Engineer: The target is glycolate utilization protein.

Target sequence: MNITLEQAEKMILAAKKKAVELDTKMNICVVDAGANILAFVRMDGAWLGSADISLKKAKTARFFDFPTGVIGSLSQPGGSLFGIEHSNGGLISFPGGVPVKNSTGEVIGAIGVSGSTVEHDNLVAEAGANSL

Starting minibinder: SRRRATDAEWAELAVLANRLADEAERRGKVRSPAARRRLLDAMEEGLRFYIQTGATPEQVVRKFRRLVLGD

A model of the two together, with the target as the first chain:
């Protein structure tokens, strides 16, 4: 099952609304089931460096079907995934990327958000993912 | 999403997650007390995330087992 463009647009609108509520300026990226870019927005004034980060958070979440914060917890020194960030052309393993699931729990894509604290990034990503 | 894990689900997670953490230490995949703590915390976060679409504690720990041990 693959996420549709209409669904991606709905998620981006919900995420953007949340970002405004938090007084943040975000880069928001949705990838499809194959981890290919489906939709992207950069809010006016958002950090340019967070564009690539938002994409990589979305890809990381889809590659492993875990929130990126979970990957980060496992990738610290002494952990089983230490160094995973250097794989796949570069992964982002701090919060702000989440898988997107359909009603039966199948992962159909992912959303990545970057532009503020990782806690705000993650709240915005969750708002997008939960809008479906 | 607002579904919260019950006390029984948290208790089941704790048992299964500690078993996985023990095995991960035995197999050299987790190499410090801090890394063990992070693995346990990650599985708690995993339960909060995956329970929203009906995953059980066992299913959550199985996902982590595949990721950490490759089983």

Analyst: All structures and binding outcomes here are computed by a model rather than measured.

Engineer: What does Y50Q do to the binder?

Analyst: Y50, in helix 2, hydrogen-bonds to the backbone of target D65 and rests against target F66 and K101. The modelled interface deteriorates sharply, with no reliable binding pose. Glutamine can hydrogen-bond too, so the missing aromatic ring is the likely problem.

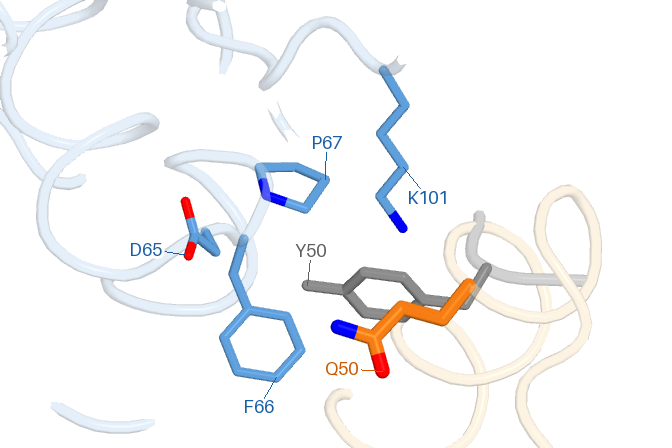
Y50Q near target D65, F66, P67 and K101, with the old side chain gray, the new one orange and target residues blue. Each close-up shows one of several predicted models, with close polar atoms joined by dashes; the discussion ignores those that don't recur across predictions.

Engineer: What about E45I/Y50V/V68L?

Analyst: Along with Y50, this replaces helix 2's E45, which contacts target V70, and helix 3's V68, which grazes target L74 and S80. The variant is predicted to be strongly deleterious and cannot be placed with confidence. Losing the tyrosine may suffice, though the substitutions are not separated.

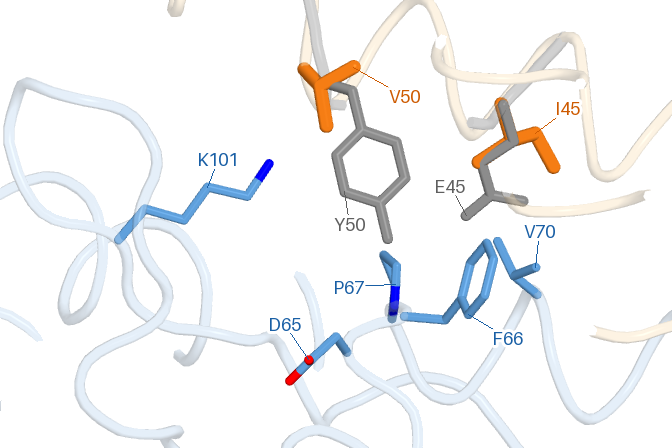
Y50V and E45I overlaid on the earlier pose, near target D65, F66, V70 and K101.

Engineer: And R31T?

Analyst: Loop residue R31 touches target G78, and their backbones share a hydrogen bond. The prediction is neutral, so the starting design remains the current lead. Threonine keeps that bond and adds another to G78's backbone, suggesting that the main chain matters most here.

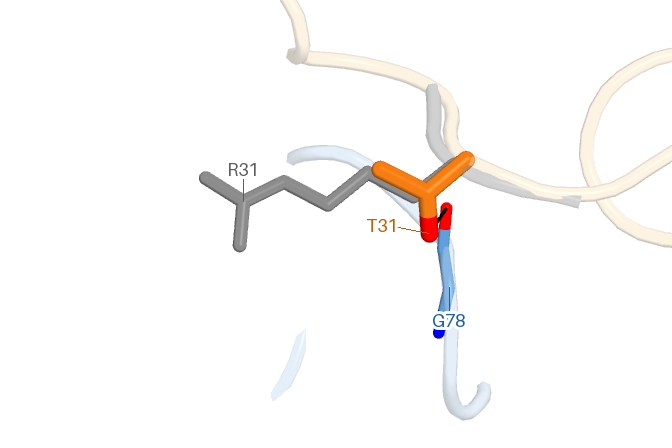
R31T beside target G78.

Engineer: How does L13Q fare?

Analyst: L13 sits in helix 1, without lasting target contact. The modelled interface improves greatly, and this becomes the current lead. Q13 also stays off the target, but binder A42 now meets target L74, while binder F49 gains contact with target V98 and a backbone hydrogen bond to target K101. The effect seems indirect, perhaps through how the helices settle together.

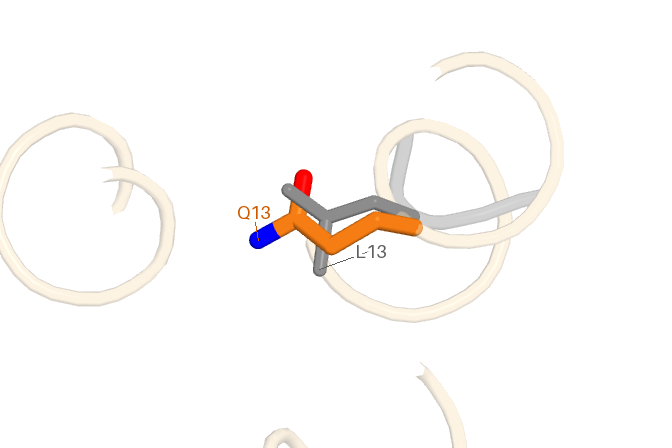
L13Q, with no target residue close enough to draw.

Engineer: With Q13 carried forward, what does R38N do?

Analyst: R38, in helix 2, lies against target S73 and Q76 and hydrogen-bonds to the backbone of target P77. The substitution is predicted to be neutral and is not kept. Asparagine retains only the S73 contact, so arginine's longer reach appears dispensable.

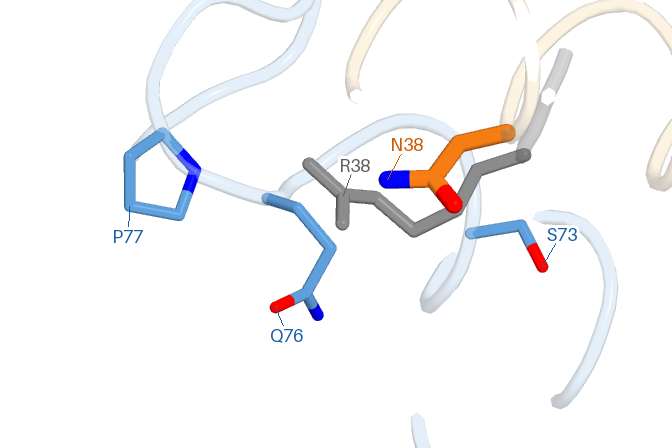
R38N near target S73, Q76 and P77.

Engineer: What happens with A42F/F49L/T53Q?

Analyst: All are in helix 2. A42 touches target L74; F49 contacts target P67, V98, P99 and K101; T53 hydrogen-bonds to target K101 and touches target G105. The modelled interface deteriorates severely, leaving no dependable pose. Crowding at 42 and loss of the ring at 49 are plausible causes, but neither is isolated.

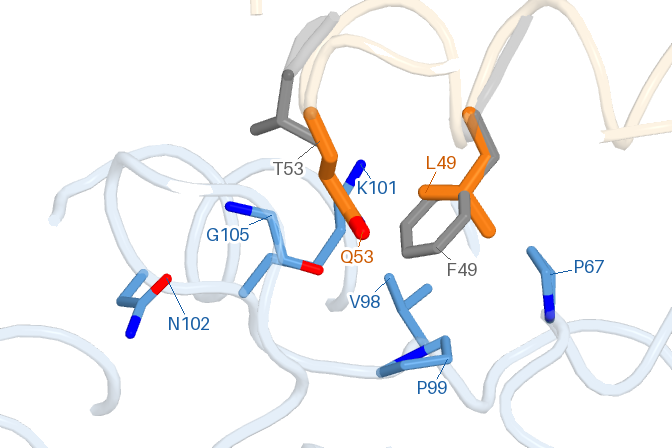
F49L and T53Q overlaid on the earlier pose, near target P67, V98, P99, K101 and G105.

Engineer: And R2K?

Analyst: R2, in the binder's N-terminal loop, forms a salt bridge with target E126 and touches target N130. The modelled interface is about as good as before, and R2 stays. Lysine holds neither contact, which suggests that they contribute little.

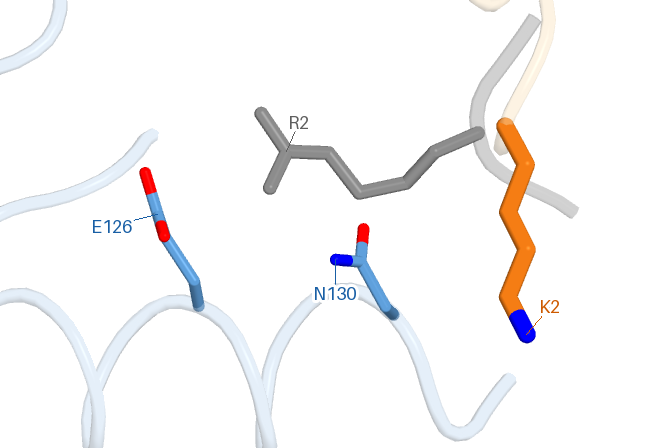
R2K near target E126 and N130.

Engineer: What about K29H?

Analyst: The backbone of loop residue K29 hydrogen-bonds to that of target S80. This is predicted to be neutral, leaving the current lead in place. Histidine makes the same bond, presumably because it needs no particular side chain.

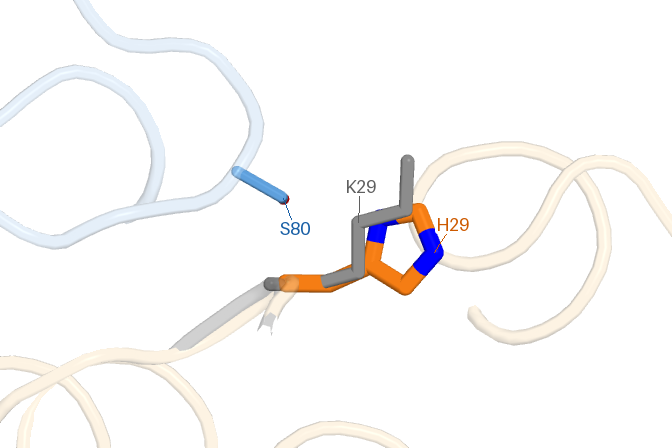
K29H beside target S80.

Engineer: How does R2Y/E45I/Q52W compare?

Analyst: R2 contacts target E126 and N130, E45 meets target V70, and helix 2's Q52 only brushes target K101 and N130. The combination is predicted to be highly deleterious, and its placement becomes uncertain. The new aromatics may be hard to accommodate, or losing E45 may matter; this variant cannot distinguish them.

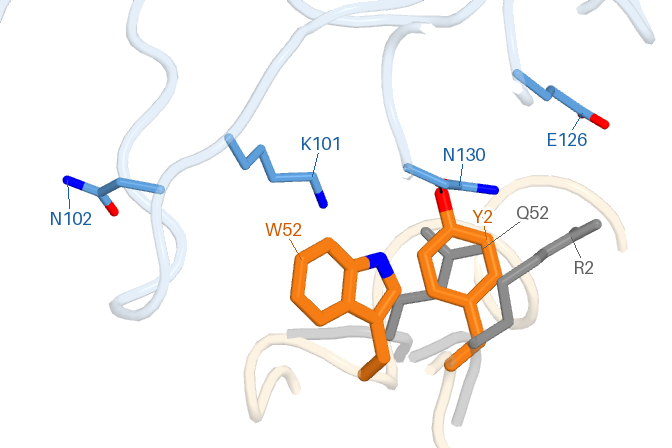
R2Y and Q52W near target K101, N102, E126 and N130.

Engineer: What does A42S do?

Analyst: A42's methyl group sits against target L74. The modelled interface deteriorates markedly. Serine only skims target V70, S73 and L74. Its hydroxyl probably suits this largely nonpolar patch poorly, since burying a polar group without a hydrogen-bond partner is costly.

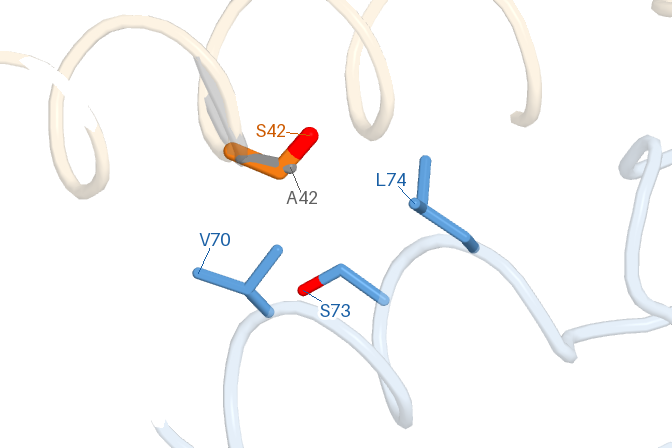
A42S near target V70, S73 and L74.

Engineer: And S1Q?

Analyst: S1, at the binder's N-terminus, has no persistent target contact. The predicted effect is neutral, and serine stays. Glutamine finds no steady partner either. Binder K63 loses its contact with target F66, apparently at little cost.

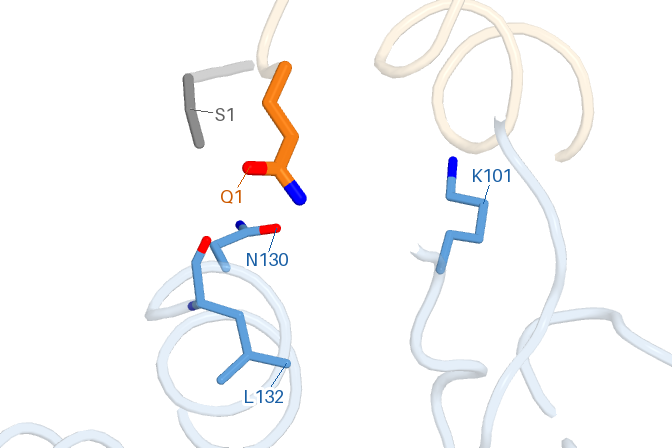
S1Q with target K101, N130 and L132.

Engineer: What happens with R2F?

Analyst: This replaces the arginine that reaches target E126 and N130. It is predicted to be strongly deleterious, and no trustworthy pose emerges. Lysine loses those contacts harmlessly, so their loss does not explain this. A hydrophobic ring or the missing positive charge may unsettle the terminus, which would also fit the R2Y combination.

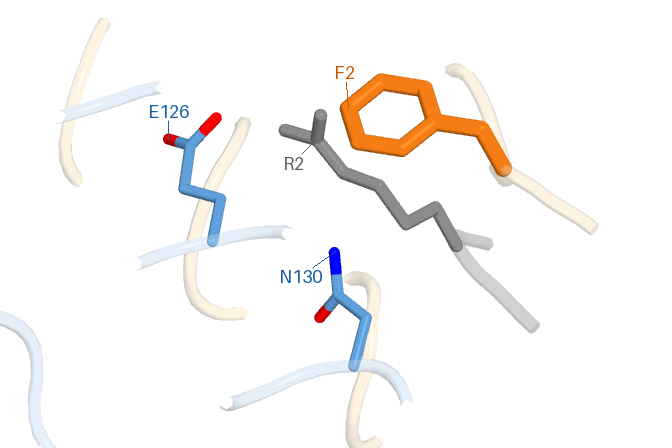
R2F near target E126 and N130.

Engineer: What about R38K/F49V/Y50Q?

Analyst: Along helix 2, R38 reaches target S73, Q76 and P77, F49 sits among target P67, V98, P99 and K101, and Y50 meets target D65, F66 and K101. The modelled interface deteriorates drastically, with no well-defined arrangement. Y50Q alone does similar damage to the starting design, and valine at 49 probably removes further packing.

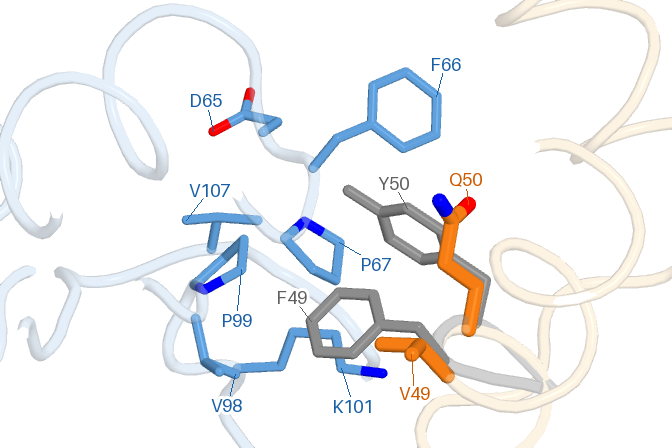
F49V and Y50Q overlaid on the earlier pose, near target D65, F66, P67, V98, P99 and K101.

Engineer: How does F49Y fare?

Analyst: F49's ring nestles among target P67, V98, P99 and K101. Adding a hydroxyl is predicted to be severely deleterious, and the binder has no convincing pose. This mostly nonpolar site may lack either room or a partner for the oxygen.

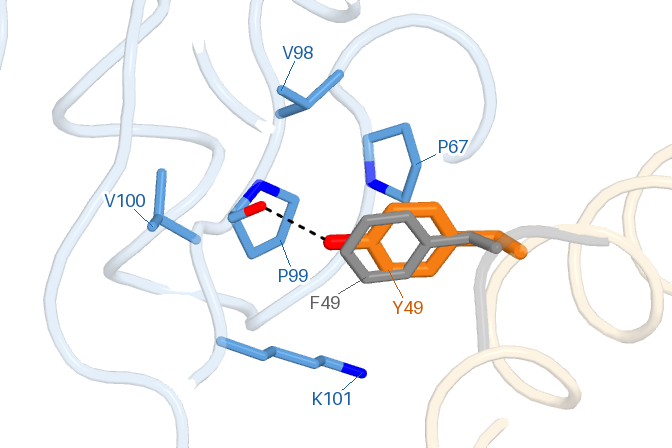
F49Y near target P67, V98, P99, V100 and K101.

Engineer: And R38N/L39M/L47F?

Analyst: In helix 2, R38 contacts target S73, Q76 and P77, L39 leans on target L74, and L47 has no stable target contact. The variant is predicted to be beneficial and becomes the current lead. N38 touches S73, M39 keeps L74, and F47 stays off the target. Binder A42 gains contact with target V70, and binder V68 with target S80. Since R38N alone is neutral, flexible M39 or repacking around F47 may seat the helices better, but neither is isolated.

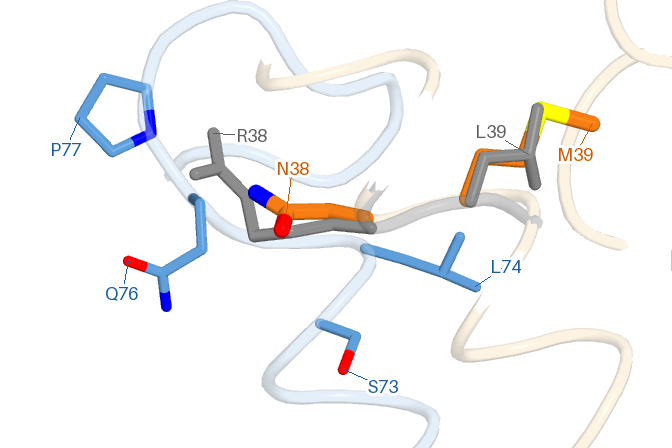
R38N and L39M near target S73, L74, Q76 and P77.

Engineer: On that background, what does K63R do?

Analyst: K63, in helix 3, lies against target F66. The substitution is predicted to be neutral and is not adopted. Arginine keeps the contact, while binder F49 loses target V98 and binder L67 loses target L74. Either long, basic side chain seems adequate beside the ring.

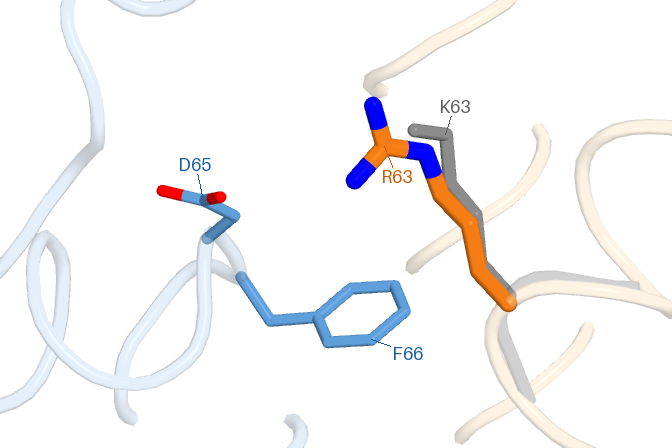
K63R near target D65 and F66.

Engineer: What about R31Q/A42H/F64A?

Analyst: R31 bonds through its backbone to target G78, A42 touches target V70 and L74, and the binder's F64, in helix 3, covers target F66, V70 and L74. The modelled interface deteriorates greatly, and the pose is unresolved. Histidine may crowd position 42 while alanine leaves a gap at 64, though their separate effects are unknown.

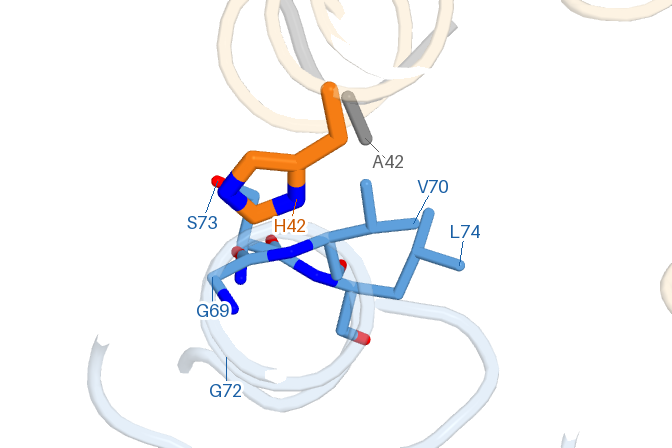
A42H overlaid on the earlier pose, near target G69, V70, G72, S73 and L74.

Engineer: How does K29E/R31D/N38T compare?

Analyst: K29 and R31 make backbone hydrogen bonds with target S80 and G78, and N38 touches target S73. The prediction is strongly deleterious. Both bonds persist and D31 rests against G78, but T38 hardly reaches S73. Binder R2, A42 and L67 lose target N130, V70 and L74 respectively, although L67 gains the target's F64. Reversing the loop's charges or putting branched threonine in the helix may shift the binder.

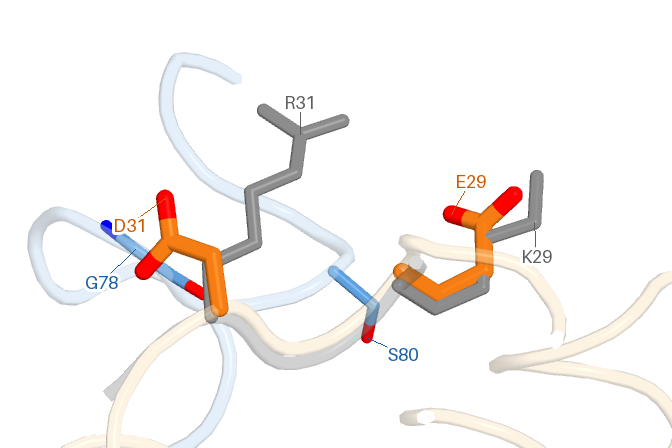
K29E and R31D near target G78 and S80.

Engineer: Which design is best overall?

Analyst: The one carrying L13Q/R38N/L39M/L47F, whose modelled interface is confidently placed and improves greatly on the start.

Final sequence: SRRRATDAEWAEQAVLANRLADEAERRGKVRSPAARRNMLDAMEEGFRFYIQTGATPEQVVRKFRRLVLGD

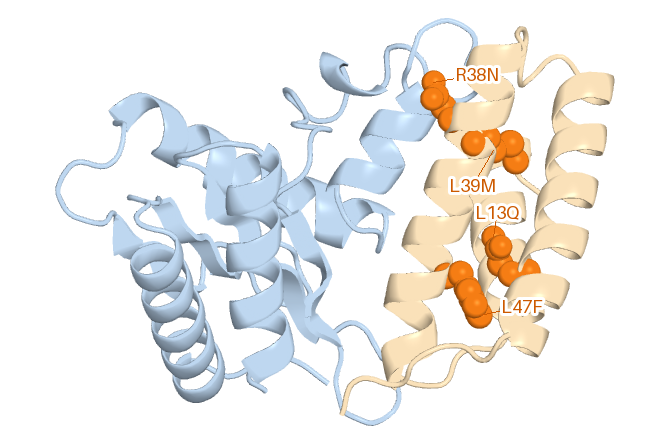
The final complex, with the target pale blue, the binder pale orange and side chains that differ from the start as orange spheres.

Engineer: What does this target want from a binder?

Analyst: The predictions favor a closely fitted, mostly nonpolar face on helix 2. Single substitutions support phenylalanine at 49 against target P67, V98, P99 and K101, tyrosine at 50 against target F66 with a bond to the backbone of target D65, and small alanine at 42 over target V70 and L74.

Binder M39, F64, L67 and V68 extend the hydrophobic cover around target L74, E45 meets target V70, and T53 bonds to target K101, though none is tested alone. Binder positions 29 and 31 supply backbone bonds to target S80 and G78 and tolerate some side-chain variation. Away from the interface, glutamine is favored over leucine at binder position 13.

The predictions argue against adding a hydroxyl at binder position 42 or 49, removing the ring at 50, or placing an aromatic at 2. They also disfavor an acidic loop combined with threonine at 38.